Minibinder variants against FMN reductase (NADH) 3

A tyrosine on a strand of FMN reductase (NADH) 3 offers a binder both an aromatic face and a hydroxyl group, in a site that also includes basic side chains and glycine-rich loops. All structures and binding outcomes here are computed, and none has been checked by experiment.

Target: MDMAFLNEKDDAISQSDFKMSMRHLAGAVSVITVGDEEERTGFTATSVSSLSADVPSVIVSVNRTSSSWPVLEKYCRFCINVLACDQEHVAQSFAGVGGRRGVERYAGAQWHKLATGTAALKDALTVLDCELETAIPHYSHAILIGRVRAITLRQSAEPLLYWRGGYRRLQIASALHPEN

Starting binder: MTVDDLTPDQRERLYALLEEHKEQLGDPSPERFKRFVREQSEEDIAAALESPQAASMVIFELFNL

Here is the predicted structure of the unmutated complex.
């Protein structure tokens, strides 16, 4: 085994360099909702990915310092609310803009329930209503594996994106380049 | 940059920002605050001091990444 590649002092990637690199990774913005109406909360995330279509399932990571983490462990269910471009205010609220906490984050939007009873965002691009199947703690986060129990789809909407430190929208070429 | 590069007002405002987001980040401490300031670029610190939306994006990147 060649241990010459392990130099902890000289090989560490700085958090600033890692952050700059991750800013280039464009991502769809989602809000993860969890809990019942009395103690519900949630968080904004860009880490949602498909795990398997064979058994409809997804992954998402959560910071274990988040107040959402103990609620996820208690309820073992959550919704992934993939945001449309006109739902930036929802992303901001679940990221804590204005000091909003817990149930306060839900204000300013409409919610309903799907199979698990977790709050699902009205008019989201899509909602994936999940049972938490596995949580894998690692470093600062836990990787959540969700088994999808219900889905909503919105047909004619564009996603809210994160890129280069900001929320972004797609521009549809036919809509932006008329012959004017 | 370090906490010594900030004015007392700037330090108070940035510490208050961490306090506002303690539900995602955990309770701040003097050591966590010093680390926060040291680990952010000058541009990110300036952005966090400039507007609530920019501040929230800096914080979002801390807990999402």
């Amino acid at each position: 085994m060649d241990m010459a590649f392990l130099n902890e002092k000289d090989d560490a990637i700085s958090q600033s360099d890692f952050k700059m690199s991750m800013r280039h990774l464009a991502g769809a913005v989602s809000v993860i909702t969890v809990g019942d109406e009395e103690e519900r909360t949630g968080f904004t995330a860009t880490s949602v990915s498909s795990l398997s279509a064979d058994v409809p399932s997804v992954i998402v990571s959560v910071n274990r310092t988040s107040s959402s983490w103990p609620v996820l462990e208690k309820y073992c269910r959550f919704c992934i609310n993939v945001l449309a471009c006109d739902q930036e205010h929802v992303a901001q609220s679940f990221a804590g803009v204005g000091g909003r906490r817990g149930v306060e984050r839900y204000a300013g939007a409409q919610w309903h329930k799907l199979a698990t009873g977790t709050a699902a965002l009205k008019d989201a691009l899509t909602v994936l209503d999940c049972e938490l199947e596995t949580a894998i703690p690692h470093y600062s986060h836990a990787i959540l594996i969700g088994r999808v129990r219900a889905i909503t789809l919105r047909q004619s909407a564009e996603p809210l994106l994160y890129w280069r430190g900001g929320y972004r929208r797609l521009q549809i070429a036919s809509a932006l380049h008329p012959e004017n | 940059m370090t906490v010594d590069d900030l004015t007392p007002d700037q330090r108070e405002r940035l510490y208050a920002l961490l306090e506002e987001h303690k539900e995602q980040l955990g309770d701040p401490s003097p050591e966590r605050f010093k680390r926060f300031v040291r680990e952010q670029s000058e541009e990110d610190i300036a952005a966090a001091l400039e507007s609530p939306q920019a501040a929230s994006m800096v914080i979002f990147e801390l807990f999402n990444l």

Each variant is made from and compared with the working design, the best so far, which is initially this helical 65-residue binder.

E39N with F60I gives a large predicted loss. Binder Glu39 only brushes the target, whereas Phe60, on helix 4, rests against target Thr44, Ala45, Thr46 and Ala95. Losing the ring may matter, but the variant has no reliable pose and neither mutation is tested alone.

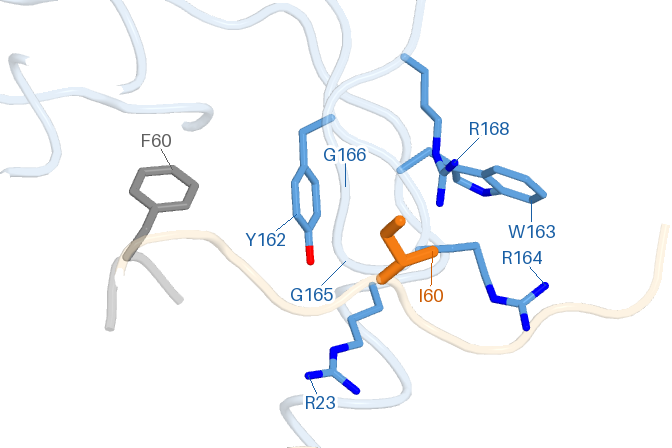
F60I, overlaid on the earlier design's pose near target Arg23, Tyr162 and Trp163, with the old side chain gray, the new one orange and target residues blue. In every panel, a dashed line is a polar contact in that particular model; a bond that most other predictions lack is treated as absent in the text.

E23L makes the modelled interaction weaker. Glu23, on binder helix 1, hydrogen-bonds to target Ser67 and lies against Arg101. Leucine probably suits these polar neighbours poorly, although the variant cannot be placed with confidence.

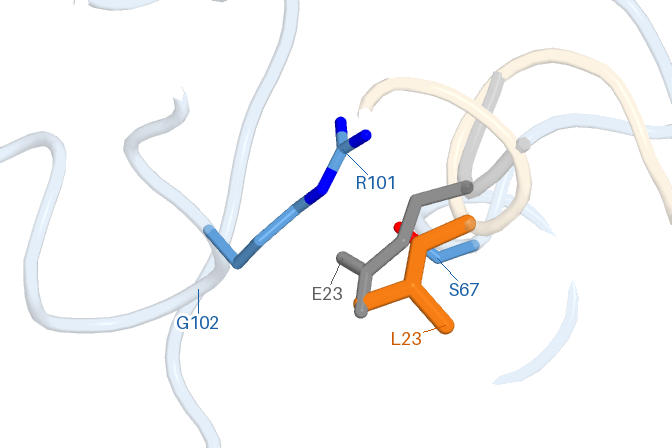
E23L beside target Ser67, Arg101 and Gly102.

E23D with E39A brings a predicted gain and becomes the working design. Binder Asp23 gives up the side-chain hydrogen bond to target Ser67, keeps the backbone one and forms a salt bridge with Arg101. Ala39, on binder helix 2, stays peripheral, while Phe60 trades target Ala95 for Tyr162. The new charge pair is a plausible cause, though either mutation could contribute.

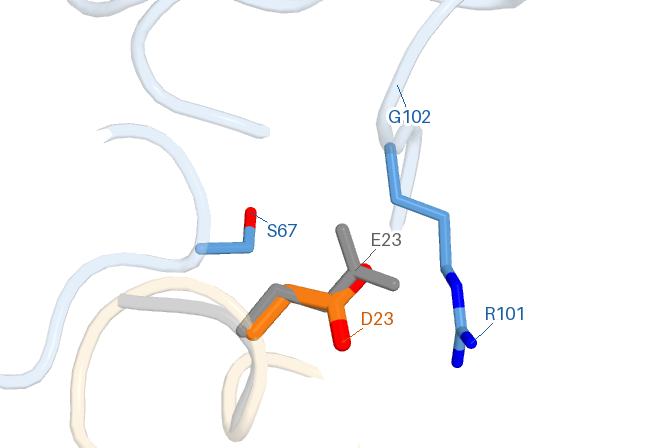
E23D with target Ser67, Arg101 and Gly102.

With R35V and F63N, the modelled interaction gets stronger, and both are carried forward. Binder position 35 only grazes target Gln15 before and after. On helix 4, Phe63 packs against target Phe43, Asn63 and Ser66; its replacement instead hydrogen-bonds through its side chain to target Asn63, keeping a backbone bond to His141. A small amide may fit this partly polar patch better, but its effect is not isolated.

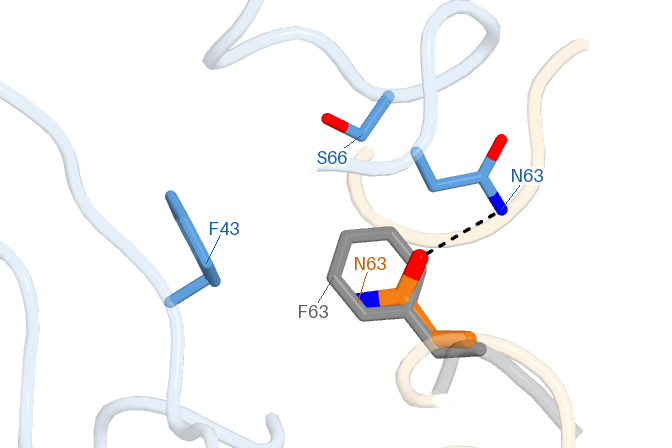
F63N among target Phe43, Asn63 and Ser66.

A39S with E61L produces a large predicted loss. Binder Ala39 hardly meets the target, but Glu61, on helix 4, forms salt bridges with target Lys19 and Arg23 and a hydrogen bond with Tyr162. Leucine can make none of these, which likely explains the result, though there is no dependable pose to inspect.

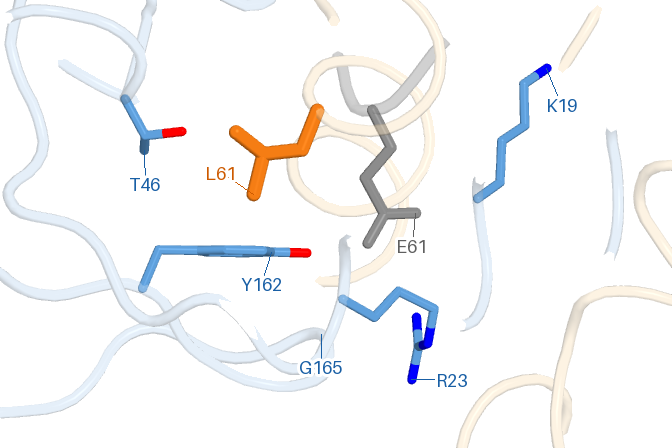
E61L near target Lys19, Arg23 and Tyr162.

E20A with N63E weakens the modelled interaction. Binder position 20 loses a glancing contact with target Arg101. Binder Glu63 hydrogen-bonds to target Ser66 in place of the side-chain bond to target Asn63, and binder Gln24 lets go of target Arg105. The exchange appears unfavorable, but the mutations' shares cannot be separated.

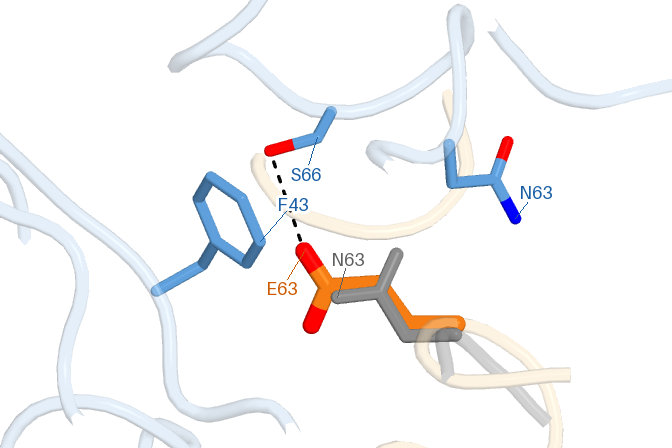
N63E beside target Phe43, Asn63 and Ser66.

H21F with F60L leaves the modelled interaction about unchanged, so the working design stays. Binder Phe21 sits more fully on target Gly96 than histidine does, while Leu60 keeps target Thr44 but loses Ala95 and Tyr162. The effects may cancel, or both may be small; either way, a ring at binder position 60 seems dispensable in this pairing.

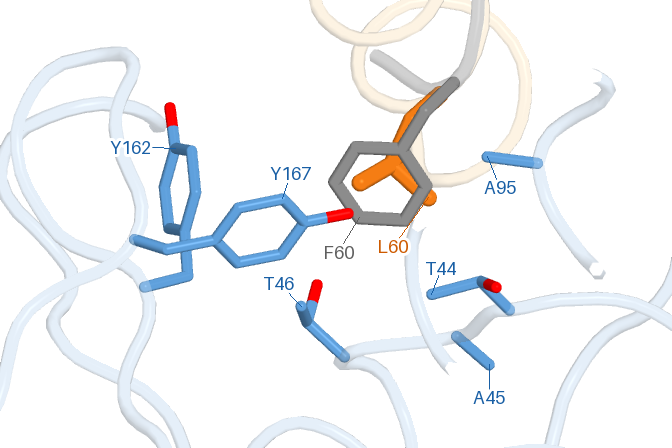
F60L with target Thr44, Ala95 and Tyr162.

Q24D yields a large predicted gain and joins the working design. Gln24, on binder helix 1, hydrogen-bonds to target Arg105 and the backbone of Ala95. Aspartate leaves Ala95, forms a salt bridge with Arg105 and bonds through its backbone to target Thr65. This mutation stands alone, and the likely reason for its effect is that a carboxylate complements arginine better than a neutral amide does.

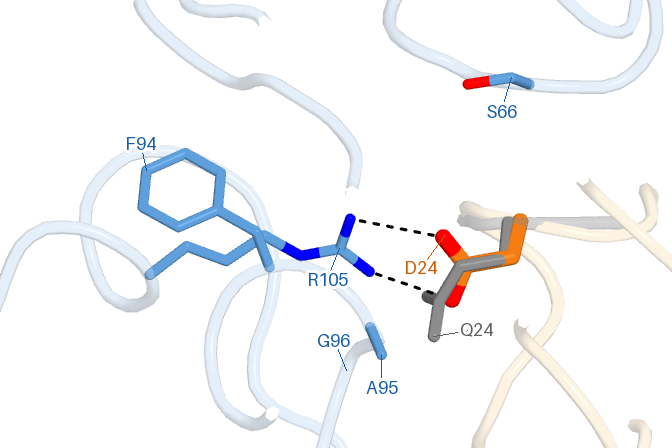
Q24D near target Ala95 and Arg105.

F60M with E61D makes the modelled interaction much weaker. Binder Met60 retains target Thr44 and Tyr162 but loses Ala45. Binder Asp61 still pairs with target Arg23, yet no longer forms a salt bridge with Lys19. The shorter acid may lack the necessary reach, although the altered packing next door could also contribute.

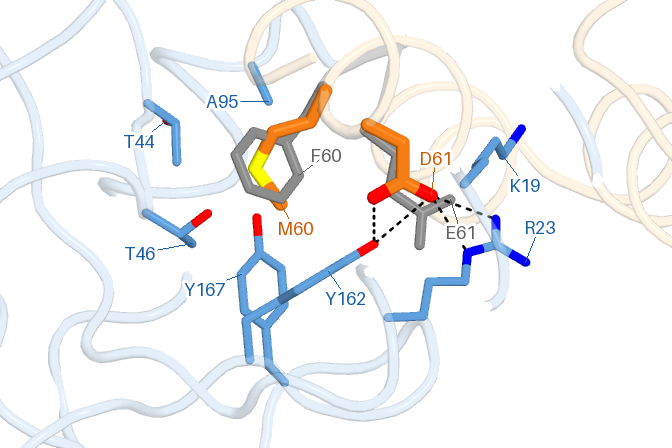
E61D and F60M with target Lys19, Arg23, Thr44 and Tyr162.

For D24N with N64K, the result is a large predicted loss. Binder Asn24 reduces the salt bridge with target Arg105 to a hydrogen bond, consistent with charge mattering here. On helix 4, Lys64 still bonds to target Thr46 but lacks asparagine's bond to that residue's backbone, which may add to the cost.

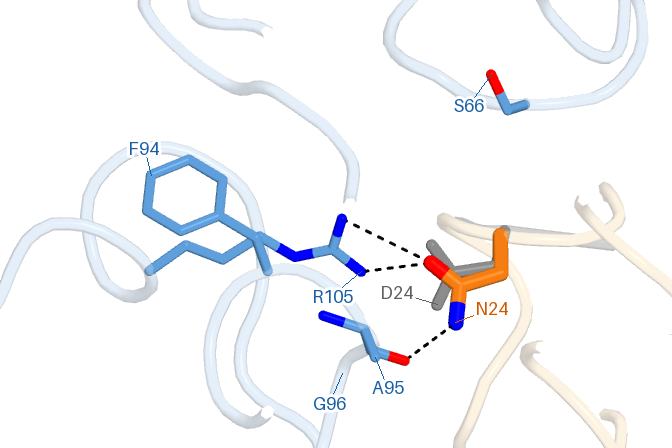
D24N beside target Ala95 and Arg105.

S56N weakens the modelled interaction. Ser56, on binder helix 4, nestles against target Ala95 and Val97, whereas asparagine keeps only Val97. Nearby, binder Met57 loses target Gly166, and Phe60 shifts from target Ala45 to Ala95. The larger side chain seems to disturb how the helix sits.

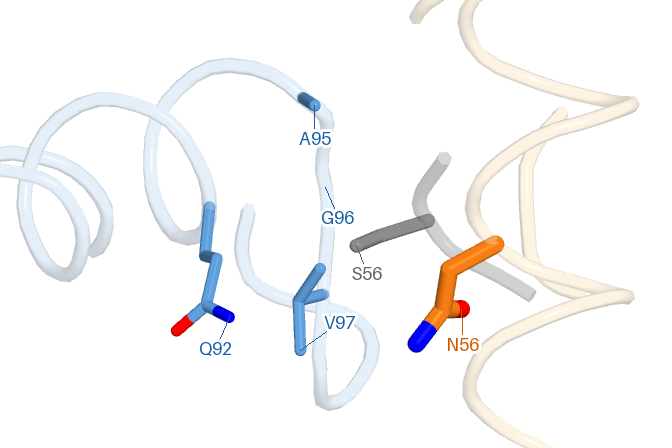
S56N near target Gln92, Ala95 and Val97.

L25Y with M57L comes out as a predicted loss. Binder position 25 bonds to target Thr65 through its backbone with either side chain. Binder Met57 stretches across target Tyr162, Gly165, Gly166 and Tyr167, while leucine reaches only Tyr167. A long, flexible chain probably follows this surface better than a branched one, though Tyr25 may share responsibility.

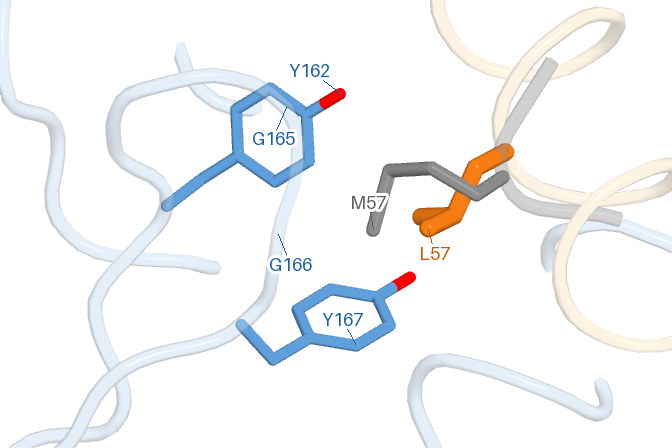
M57L with target Tyr162, Gly165, Gly166 and Tyr167.

With D24Y and L65H, the modelled interaction gets much weaker. Binder Tyr24 lies against target Phe43, Ala95 and Arg105 but cannot form the salt bridge. At the binder's C terminus, Leu65 covers target Phe18, Lys19 and Met22, whereas histidine retains only Met22. Lost charge pairing and reduced hydrophobic contact could both matter.

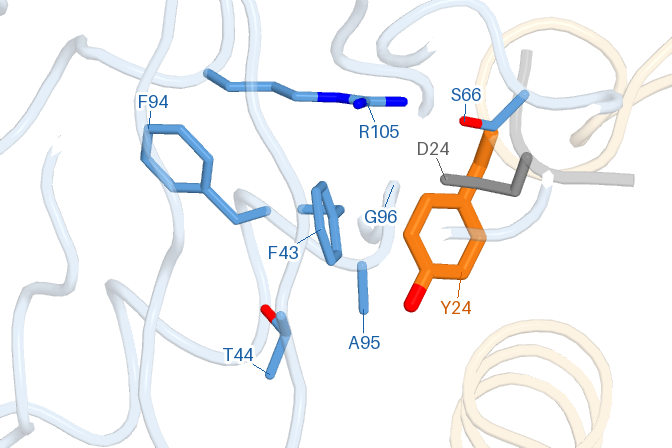
D24Y among target Phe43, Ala95 and Arg105.

D23E with L25D leads to a predicted loss. Binder Glu23 adds hydrogen bonds to target Thr41 and the Gly102 backbone but has no salt bridge with Arg101, as in the starting design. Binder Asp25 keeps the backbone bond to target Thr65. This fits a preference for the shorter acid at position 23, although the extra charge at 25 is another possible cause.

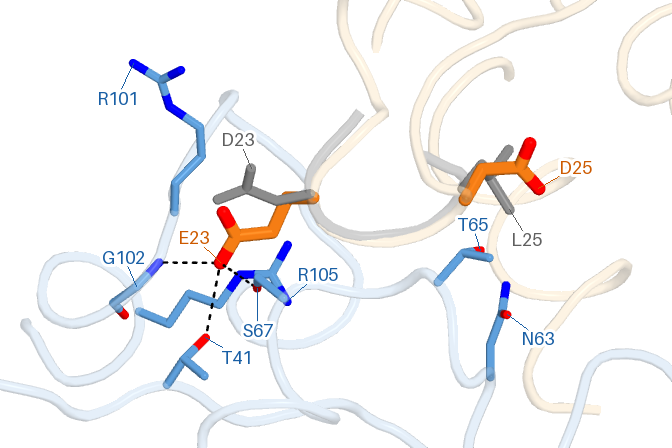
D23E and L25D near target Thr41, Thr65, Ser67 and Arg101.

D24T with E61Q greatly weakens the modelled interaction. Binder Thr24 hydrogen-bonds to target Arg105, and binder Gln61 to target Arg23, Tyr162 and the Lys19 backbone, but neither keeps a salt bridge. Neutral hydrogen bonds appear to be a poor substitute when these acids are removed together.

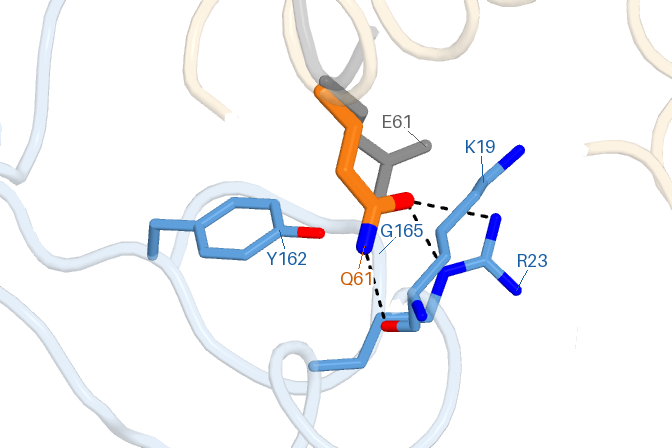
E61Q beside target Lys19, Arg23 and Tyr162.

The best design overall carries E23D, Q24D, R35V, E39A and F63N. It shows a large predicted gain over the start and has a confidently modelled interface.

Final binder: MTVDDLTPDQRERLYALLEEHKDDLGDPSPERFKVFVRAQSEEDIAAALESPQAASMVIFELNNL

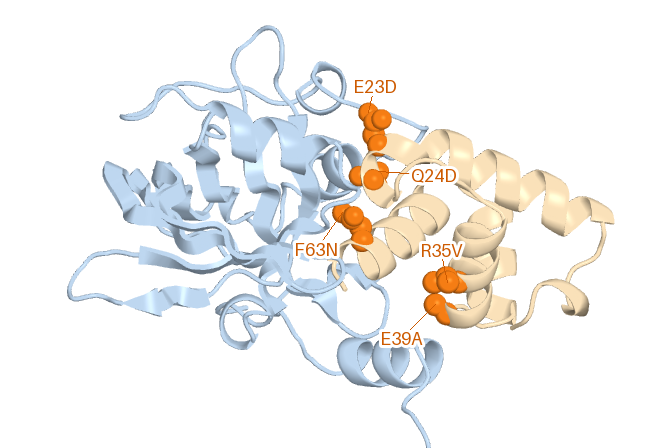
The final complex, with the target pale blue, the binder pale orange and side chains that differ from the start as orange spheres.

Against this target, the predictions favor acids whose length matches their basic partners. On helix 1, the clearest case is Asp24 facing target Arg105, supported by Asp23 facing Arg101. Target Lys19 and Arg23 are met by binder Glu61, which appears to need its full length, and by Asp44, which is never varied.

Along the rest of helix 4 and the tail, the predictions favor a small serine at 56, a flexible methionine at 57 and a hydrophobic residue at 60, either phenylalanine or, alongside Phe21, leucine. They also favor asparagines for hydrogen bonding at 63 and 64, and a nonpolar leucine at 65, though most of these preferences rest on paired mutations. The changes they argue against are neutralizing the acids at binder positions 23, 24 and 61, enlarging residue 56, and giving up packing at 57 or 65.